# Nanobody mutations against an insect thioredoxin domain-containing protein

The target is a thioredoxin domain-containing protein from Neoptera, possibly one domain of it.

Target sequence: MLKTSKIFGLRGIFSKSVSSTSASAKSFVIKDHYEFDKKVVNSDVPVIVNFHAEWCDPCKILTPLMETLLSDTKDVNLAVIDVDNNYDLVETFEVKAVPAVLAFRNGVVIDKFIGLIDNKVIEELINKLKVKQV

Starting nanobody, numbered sequentially along the chain: QVQLQESGGGLVQAGGSLRLSCAASRSDISDYDMNWYRQPPGMQRELVATIYGGGITEYADSVKGRFTISRDRARNTVYLQMNSLKPEDTGVYYCNAKRWGGGPSGTEDYWGQGTQVTVSS

Nothing here was tested at the bench; all structures and effects on binding are computed predictions.

## The CDR3 loop

Trial 1. The binder's Gly102 makes a backbone-to-backbone hydrogen bond with target Lys96. What impact does G102D have on binding strength?

Result: Predicted binding strength decreases, so the starting design remains the parent sequence, the one on which mutations are made. The variant has no reliable binding pose. Despite the nearby lysine, a carboxylate may be poorly suited to a patch that includes the target's nonpolar Val90 and Val95.

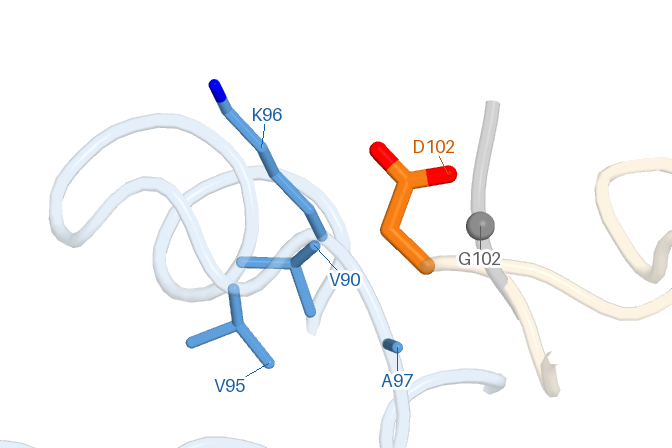
G102D laid onto the parent's pose near target Val90, Val95, Lys96 and Ala97, with the old side chain gray, the new one orange and target residues blue. The close-ups each come from a single predicted structure, whose polar contacts are dashed; some don't hold up in repeat predictions, and the text doesn't count them.

Trial 2. The binder's Gly103 has no consistent contact with the target. If G103D were built, would it beat the parent sequence at binding?

Result: Probably not; it is predicted to fall short and is dropped. Again no dependable pose emerges. No lost contact explains this, although the added charge may be unwelcome here too.

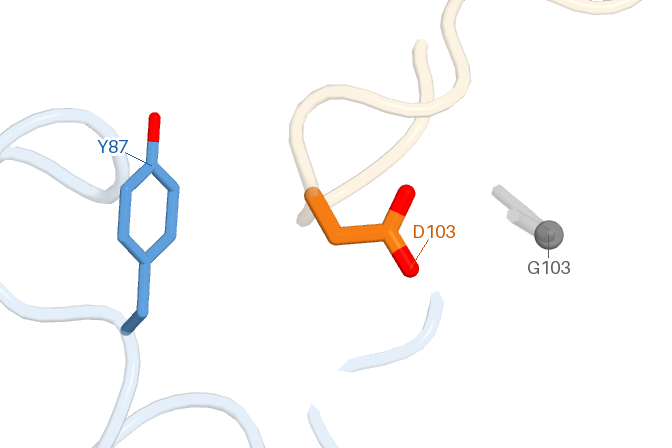
G103D laid onto the parent's pose beside target Tyr87.

## CDR2 and CDR1

Trial 3. The backbone of binder Gly54 hydrogen-bonds to that of target Leu116. Is binding enhanced by G54H?

Result: Yes, binding is predicted to be enhanced, and G54H joins the parent sequence. His54 rests against target Phe113, Gly115 and Ile117 and hydrogen-bonds to the backbone of Ile114. The gain probably comes from covering surface that glycine, with no side chain, cannot reach.

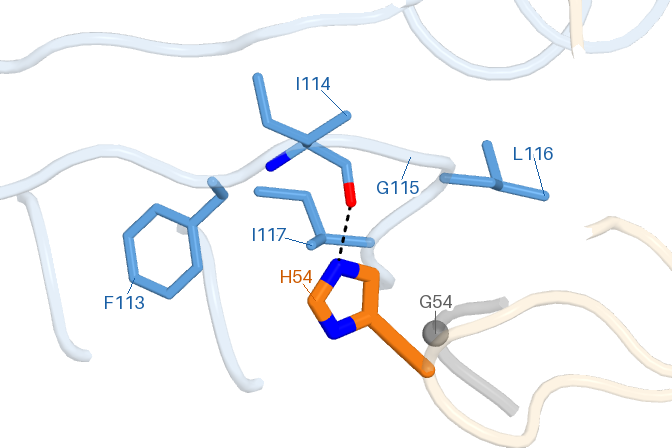
G54H beside target residues Phe113 through Ile117.

Trial 4. Binder Asp33, in CDR1, only grazes target Pro58. How does D33E affect binding strength?

Result: Predicted binding strength falls sharply, with no trustworthy pose, and Asp33 stays. The charge is unchanged, so the extra methylene may crowd the interface or disturb the binder's own loops.

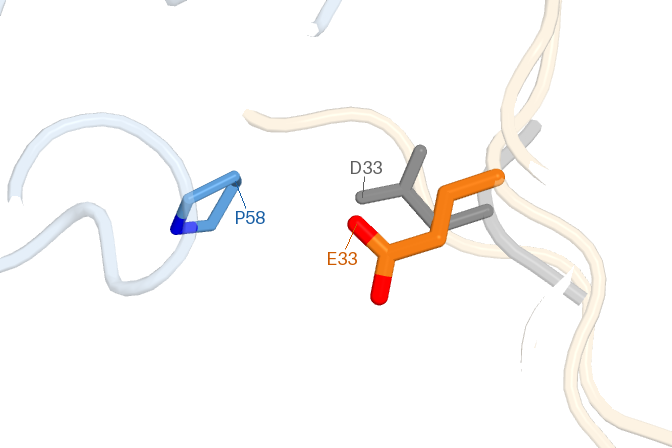
D33E beside target Pro58.

## CDR3 and the surface around target Trp55 and Val98

Trial 5. Binder Trp100 lies against target Trp55, Cys56, Asp57, Pro58 and Val98, and makes a backbone-to-backbone hydrogen bond with Val98. Would a W100F variant outdo the parent sequence?

Result: Probably not; it is predicted to fall far short and is discarded. The variant cannot be placed on the target with confidence. Phenylalanine is still aromatic, but its single ring probably cannot span the surface that tryptophan's fused rings cover.

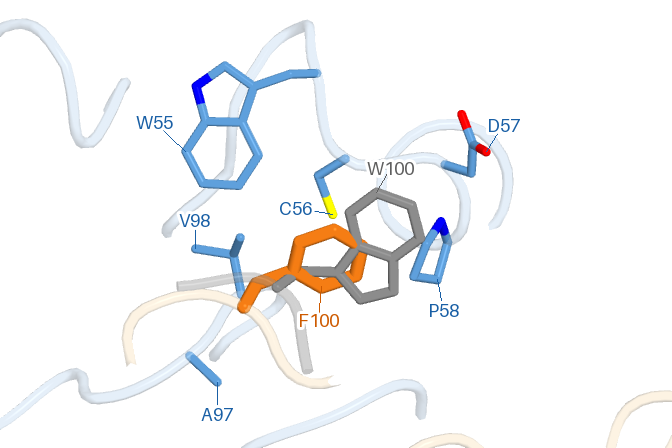
W100F laid onto the parent's pose among target Trp55 through Pro58, Ala97 and Val98.

Trial 6. Binder Gly102 has its backbone hydrogen bond to target Lys96, and Gly103 now brushes target Tyr87 and Val90. Does G102P+G103L enhance binding?

Result: Yes, predicted binding is enhanced, and both mutations are carried forward. Pro102 gives up the hydrogen bond but packs against target Val90 and Lys96. Leu103 meets target Tyr87, while binder Pro104 loses its contact with that ring. Nonpolar side chains seem to suit this patch better than aspartate, and proline may stiffen the loop, but neither mutation can be credited alone.

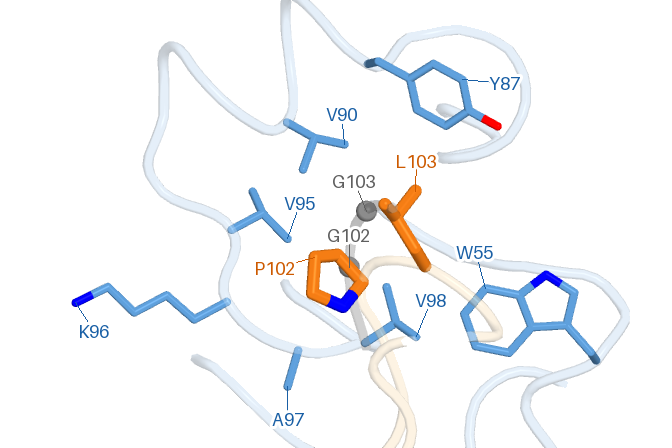
G102P+G103L with target Trp55, Tyr87, Val90 and Val95 through Val98.

Trial 7. Binder Trp100 still covers target Trp55 through Pro58 and is hydrogen-bonded to Val98. What does W100R do to binding strength?

Result: Predicted binding strength drops steeply, and Trp100 is retained. No convincing pose is found. Arginine is large but flexible and charged, and its failure alongside phenylalanine's suggests that this site needs both the breadth and the largely nonpolar face of tryptophan.

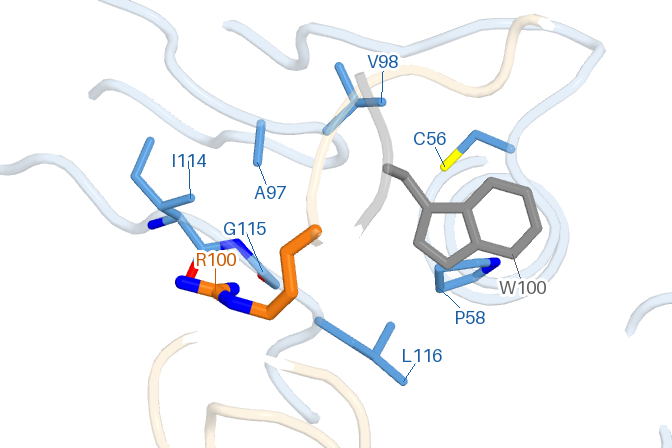
W100R laid onto the parent's pose near target Cys56, Pro58, Ala97, Val98 and Ile114 through Leu116.

## CDR2 and the target stretch from Ile114 to Asp118

Trial 8. Binder Gly53 makes no lasting contact with the target. Assuming G53V were built, would it bind better than the parent sequence?

Result: Most likely, yes, and by a large predicted margin, so G53V enters the parent sequence. Val53 only skims target Ile114 and Gly115, which hardly explains so large a gain. A branched side chain restricts the backbone and may hold this glycine-rich loop in a useful shape.

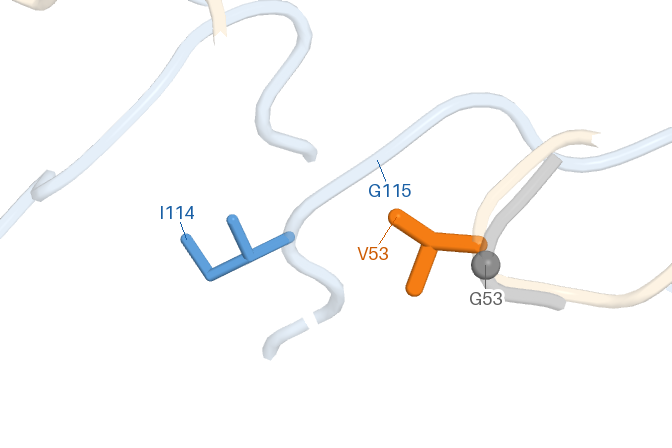
G53V beside target Ile114 and Gly115.

Trial 9. Binder Tyr52 sits against target Pro58 and Leu116, and binder Arg99 against target Ala97. Is binding enhanced by Y52P+R99K?

Result: No, predicted binding is greatly diminished, and the pair is dropped. The pose becomes uncertain. Proline removes an aromatic ring and constrains the backbone, while lysine keeps arginine's charge but lacks its flat tip. Either change could contribute.

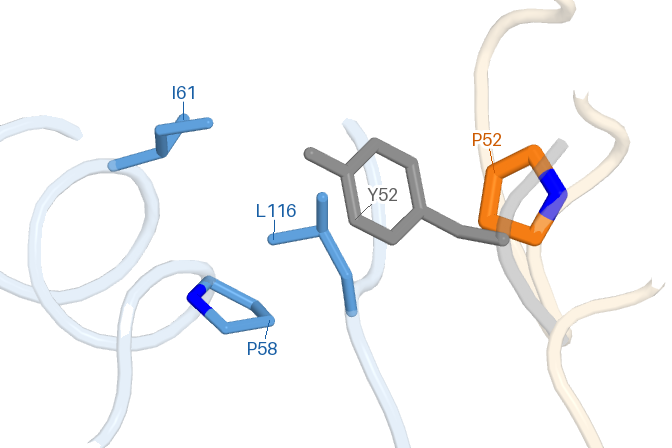
The Y52P mutation near target Pro58, Ile61 and Leu116.

Trial 10. Binder Val53 lightly touches target Ile114 and Gly115, and binder Glu58 just reaches target Ile61. What is the impact of V53Y+E58M on binding strength?

Result: Predicted binding strength decreases greatly, and neither mutation is kept. Yet Tyr53 presses more fully on target Ile114 and Gly115, and Met58 packs against target Ile61. These contacts do not explain the loss. Tyrosine may strain the loop, or the glutamate may have a role beyond touching the target.

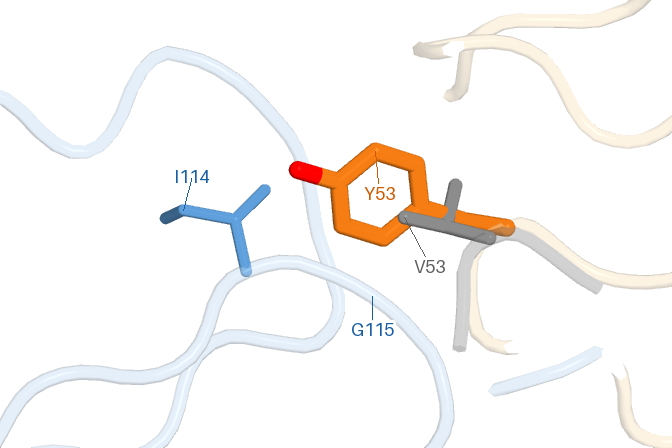
The V53Y mutation beside target Ile114 and Gly115.

Trial 11. Binder Ile56 nestles against target Leu116, Ile117 and Asp118. Would an I56F variant beat the parent sequence?

Result: Probably not; it is expected to bind less well, so Ile56 stays. Phe56 keeps contact with target Leu116 and Asp118 but loses Ile117. A flat ring seems to fit this stretch less closely than a branched aliphatic side chain.

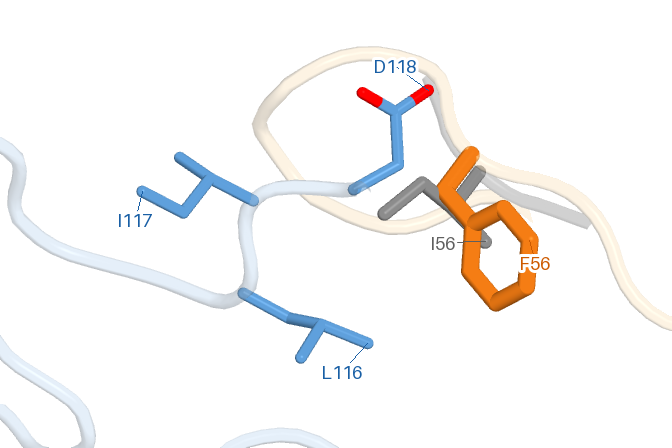
I56F against target Leu116, Ile117 and Asp118.

Trial 12. Binder Val53 grazes target Ile114 and Gly115, while binder Ile56 covers target Leu116 through Asp118. Does V53Y+I56Y enhance binding?

Result: No, predicted binding is much diminished, and the parent sequence stands. The variant has no credible pose. Two bulky rings may overcrowd the loop. This echoes trials 10 and 11, although it does not isolate either tyrosine.

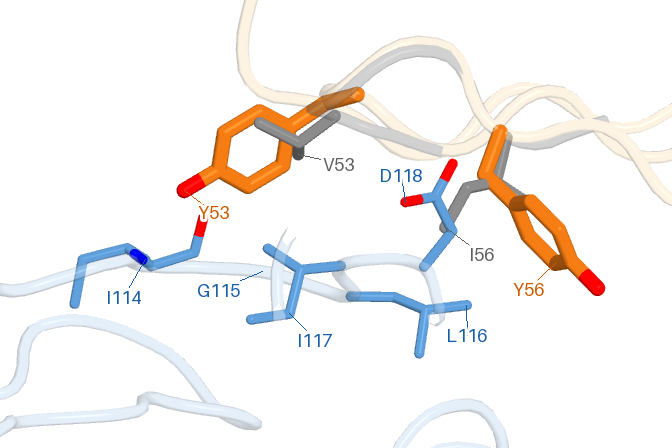
V53Y+I56Y along target Ile114 through Asp118.

## The three loops around target Trp55, Pro58 and Gly115

Trial 13. Binder Asp33 makes only glancing contact with target Pro58. How does D33K change binding strength?

Result: Predicted binding strength decreases sharply, with no reliable pose, and the mutation is dropped. Glutamate and lysine carry opposite charges and both fare badly, which points to their extra length or to a structural role specific to aspartate.

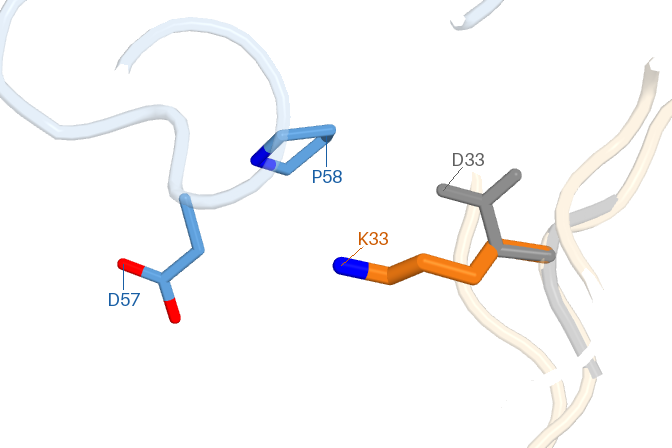
D33K laid onto the parent's pose near target Asp57 and Pro58.

Trial 14. Binder Gly101 brushes target Trp55, Lys96 and Ala97. If G101L were built, would it outperform the parent sequence?

Result: Probably not; the two are predicted to be about even, and Gly101 stays. Leu101 only grazes target Trp55 and Lys96. Binder Pro102 gains contact with target Val95 and Ala97, and binder Ser105 with target Trp55. The loop appears to accommodate leucine by shifting, with no net benefit.

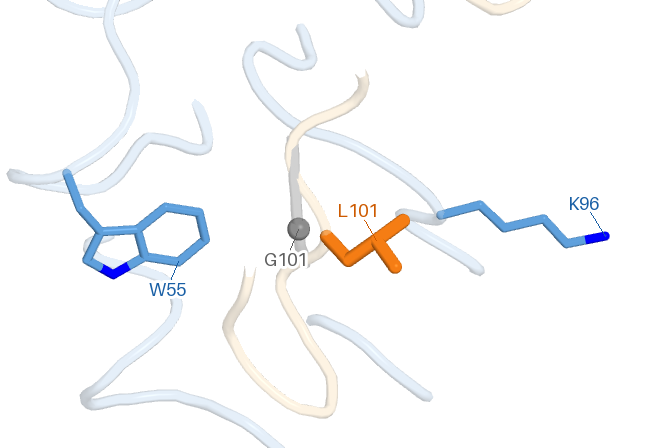
G101L beside target Trp55 and Lys96.

Trial 15. In the current parent sequence, binder Leu103 makes only slight contact with target Trp55. Is binding enhanced by L103V?

Result: No, predicted binding is essentially unaltered, and Leu103 is kept. Val103 settles against target Tyr87, as leucine did in trial 6. This part of the loop seems mobile enough to accept either nonpolar side chain.

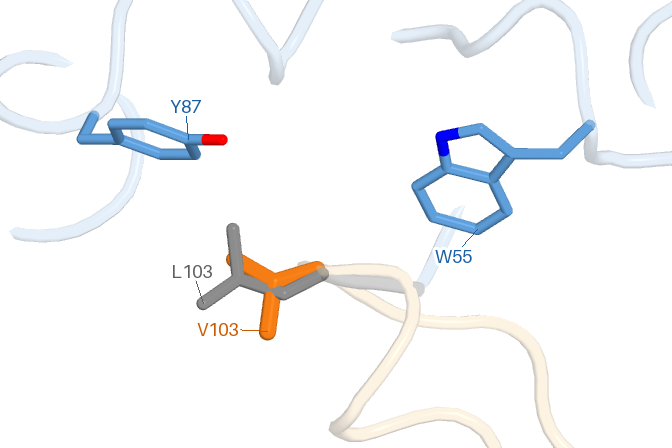
L103V with target Trp55 and Tyr87.

Trial 16. Binder Tyr52 bridges target Pro58 and Leu116. What effect does Y52K have on binding strength?

Result: Predicted binding strength falls steeply, and Tyr52 is retained. No dependable pose remains. A slender, charged lysine probably cannot replace a ring between two nonpolar residues. Losing that ring could also account for trial 9 without implicating R99K.

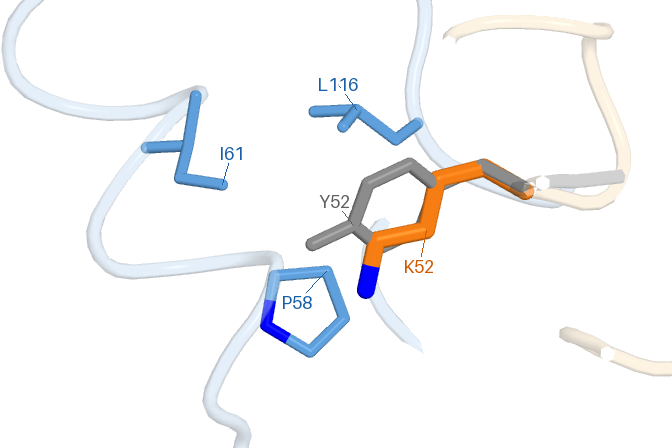
Y52K laid onto the parent's pose near target Pro58, Ile61 and Leu116.

Trial 17. Binder His54 hydrogen-bonds to the backbone of target Ile114 and rests on Gly115 and Ile117. Would H54R beat the parent sequence at binding?

Result: Probably not; they are predicted to be roughly level, so His54 stays. Arg54 lies along target Phe113, Ile114 and Gly115 without the hydrogen bond. Covering this surface may matter more than making that particular bond.

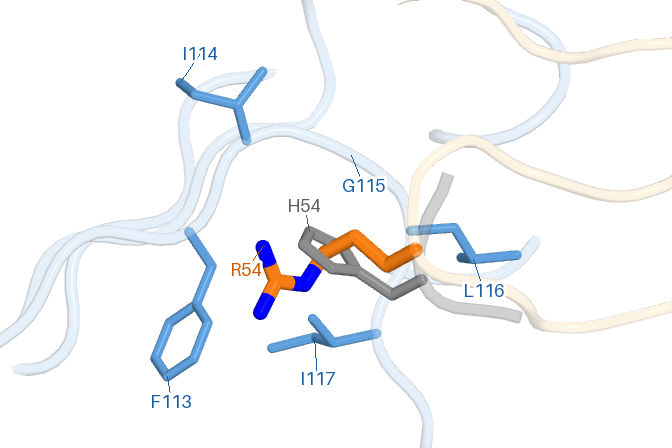
H54R beside target Phe113 through Ile117.

## The whole interface

The best design carries G53V+G54H+G102P+G103L. It has a confidently modelled interface and is predicted to bind far better than the starting nanobody.

Final sequence: QVQLQESGGGLVQAGGSLRLSCAASRSDISDYDMNWYRQPPGMQRELVATIYVHGITEYADSVKGRFTISRDRARNTVYLQMNSLKPEDTGVYYCNAKRWGPLPSGTEDYWGQGTQVTVSS

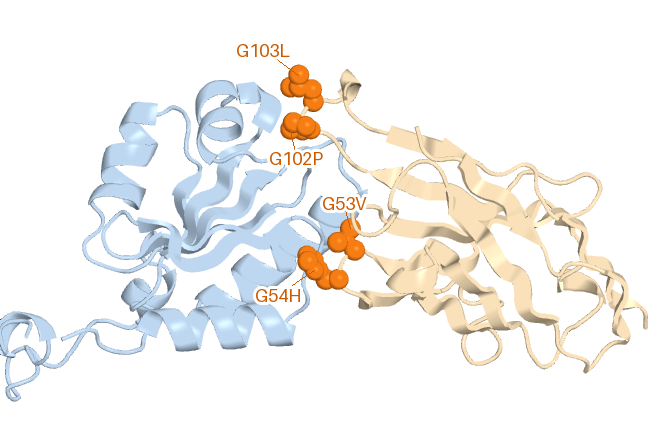
The final complex, with the target pale blue, the binder pale orange and the side chains that differ from the start shown as orange spheres.

The predictions favor a binder that keeps two aromatic anchors. Trp100 covers target Trp55 through Pro58 and pairs its backbone with target Val98, while Tyr52 spans target Pro58 and Leu116. Binder Arg99 also contacts target Ala97, though it was never changed alone.

Along target Phe113 through Asp118, the predictions favor a compact, branched valine at binder position 53, histidine or arginine at 54, and isoleucine at 56. In CDR3 they favor proline at 102 paired with leucine or valine at 103, although these are not among the main final contacts. Position 101 accepts glycine or leucine.

They argue against replacing either anchor, lengthening binder Asp33, putting aspartate at 102 or 103, or placing an aromatic ring at 56. Tyrosine at 53 is also suspect, though it was only tried alongside other mutations.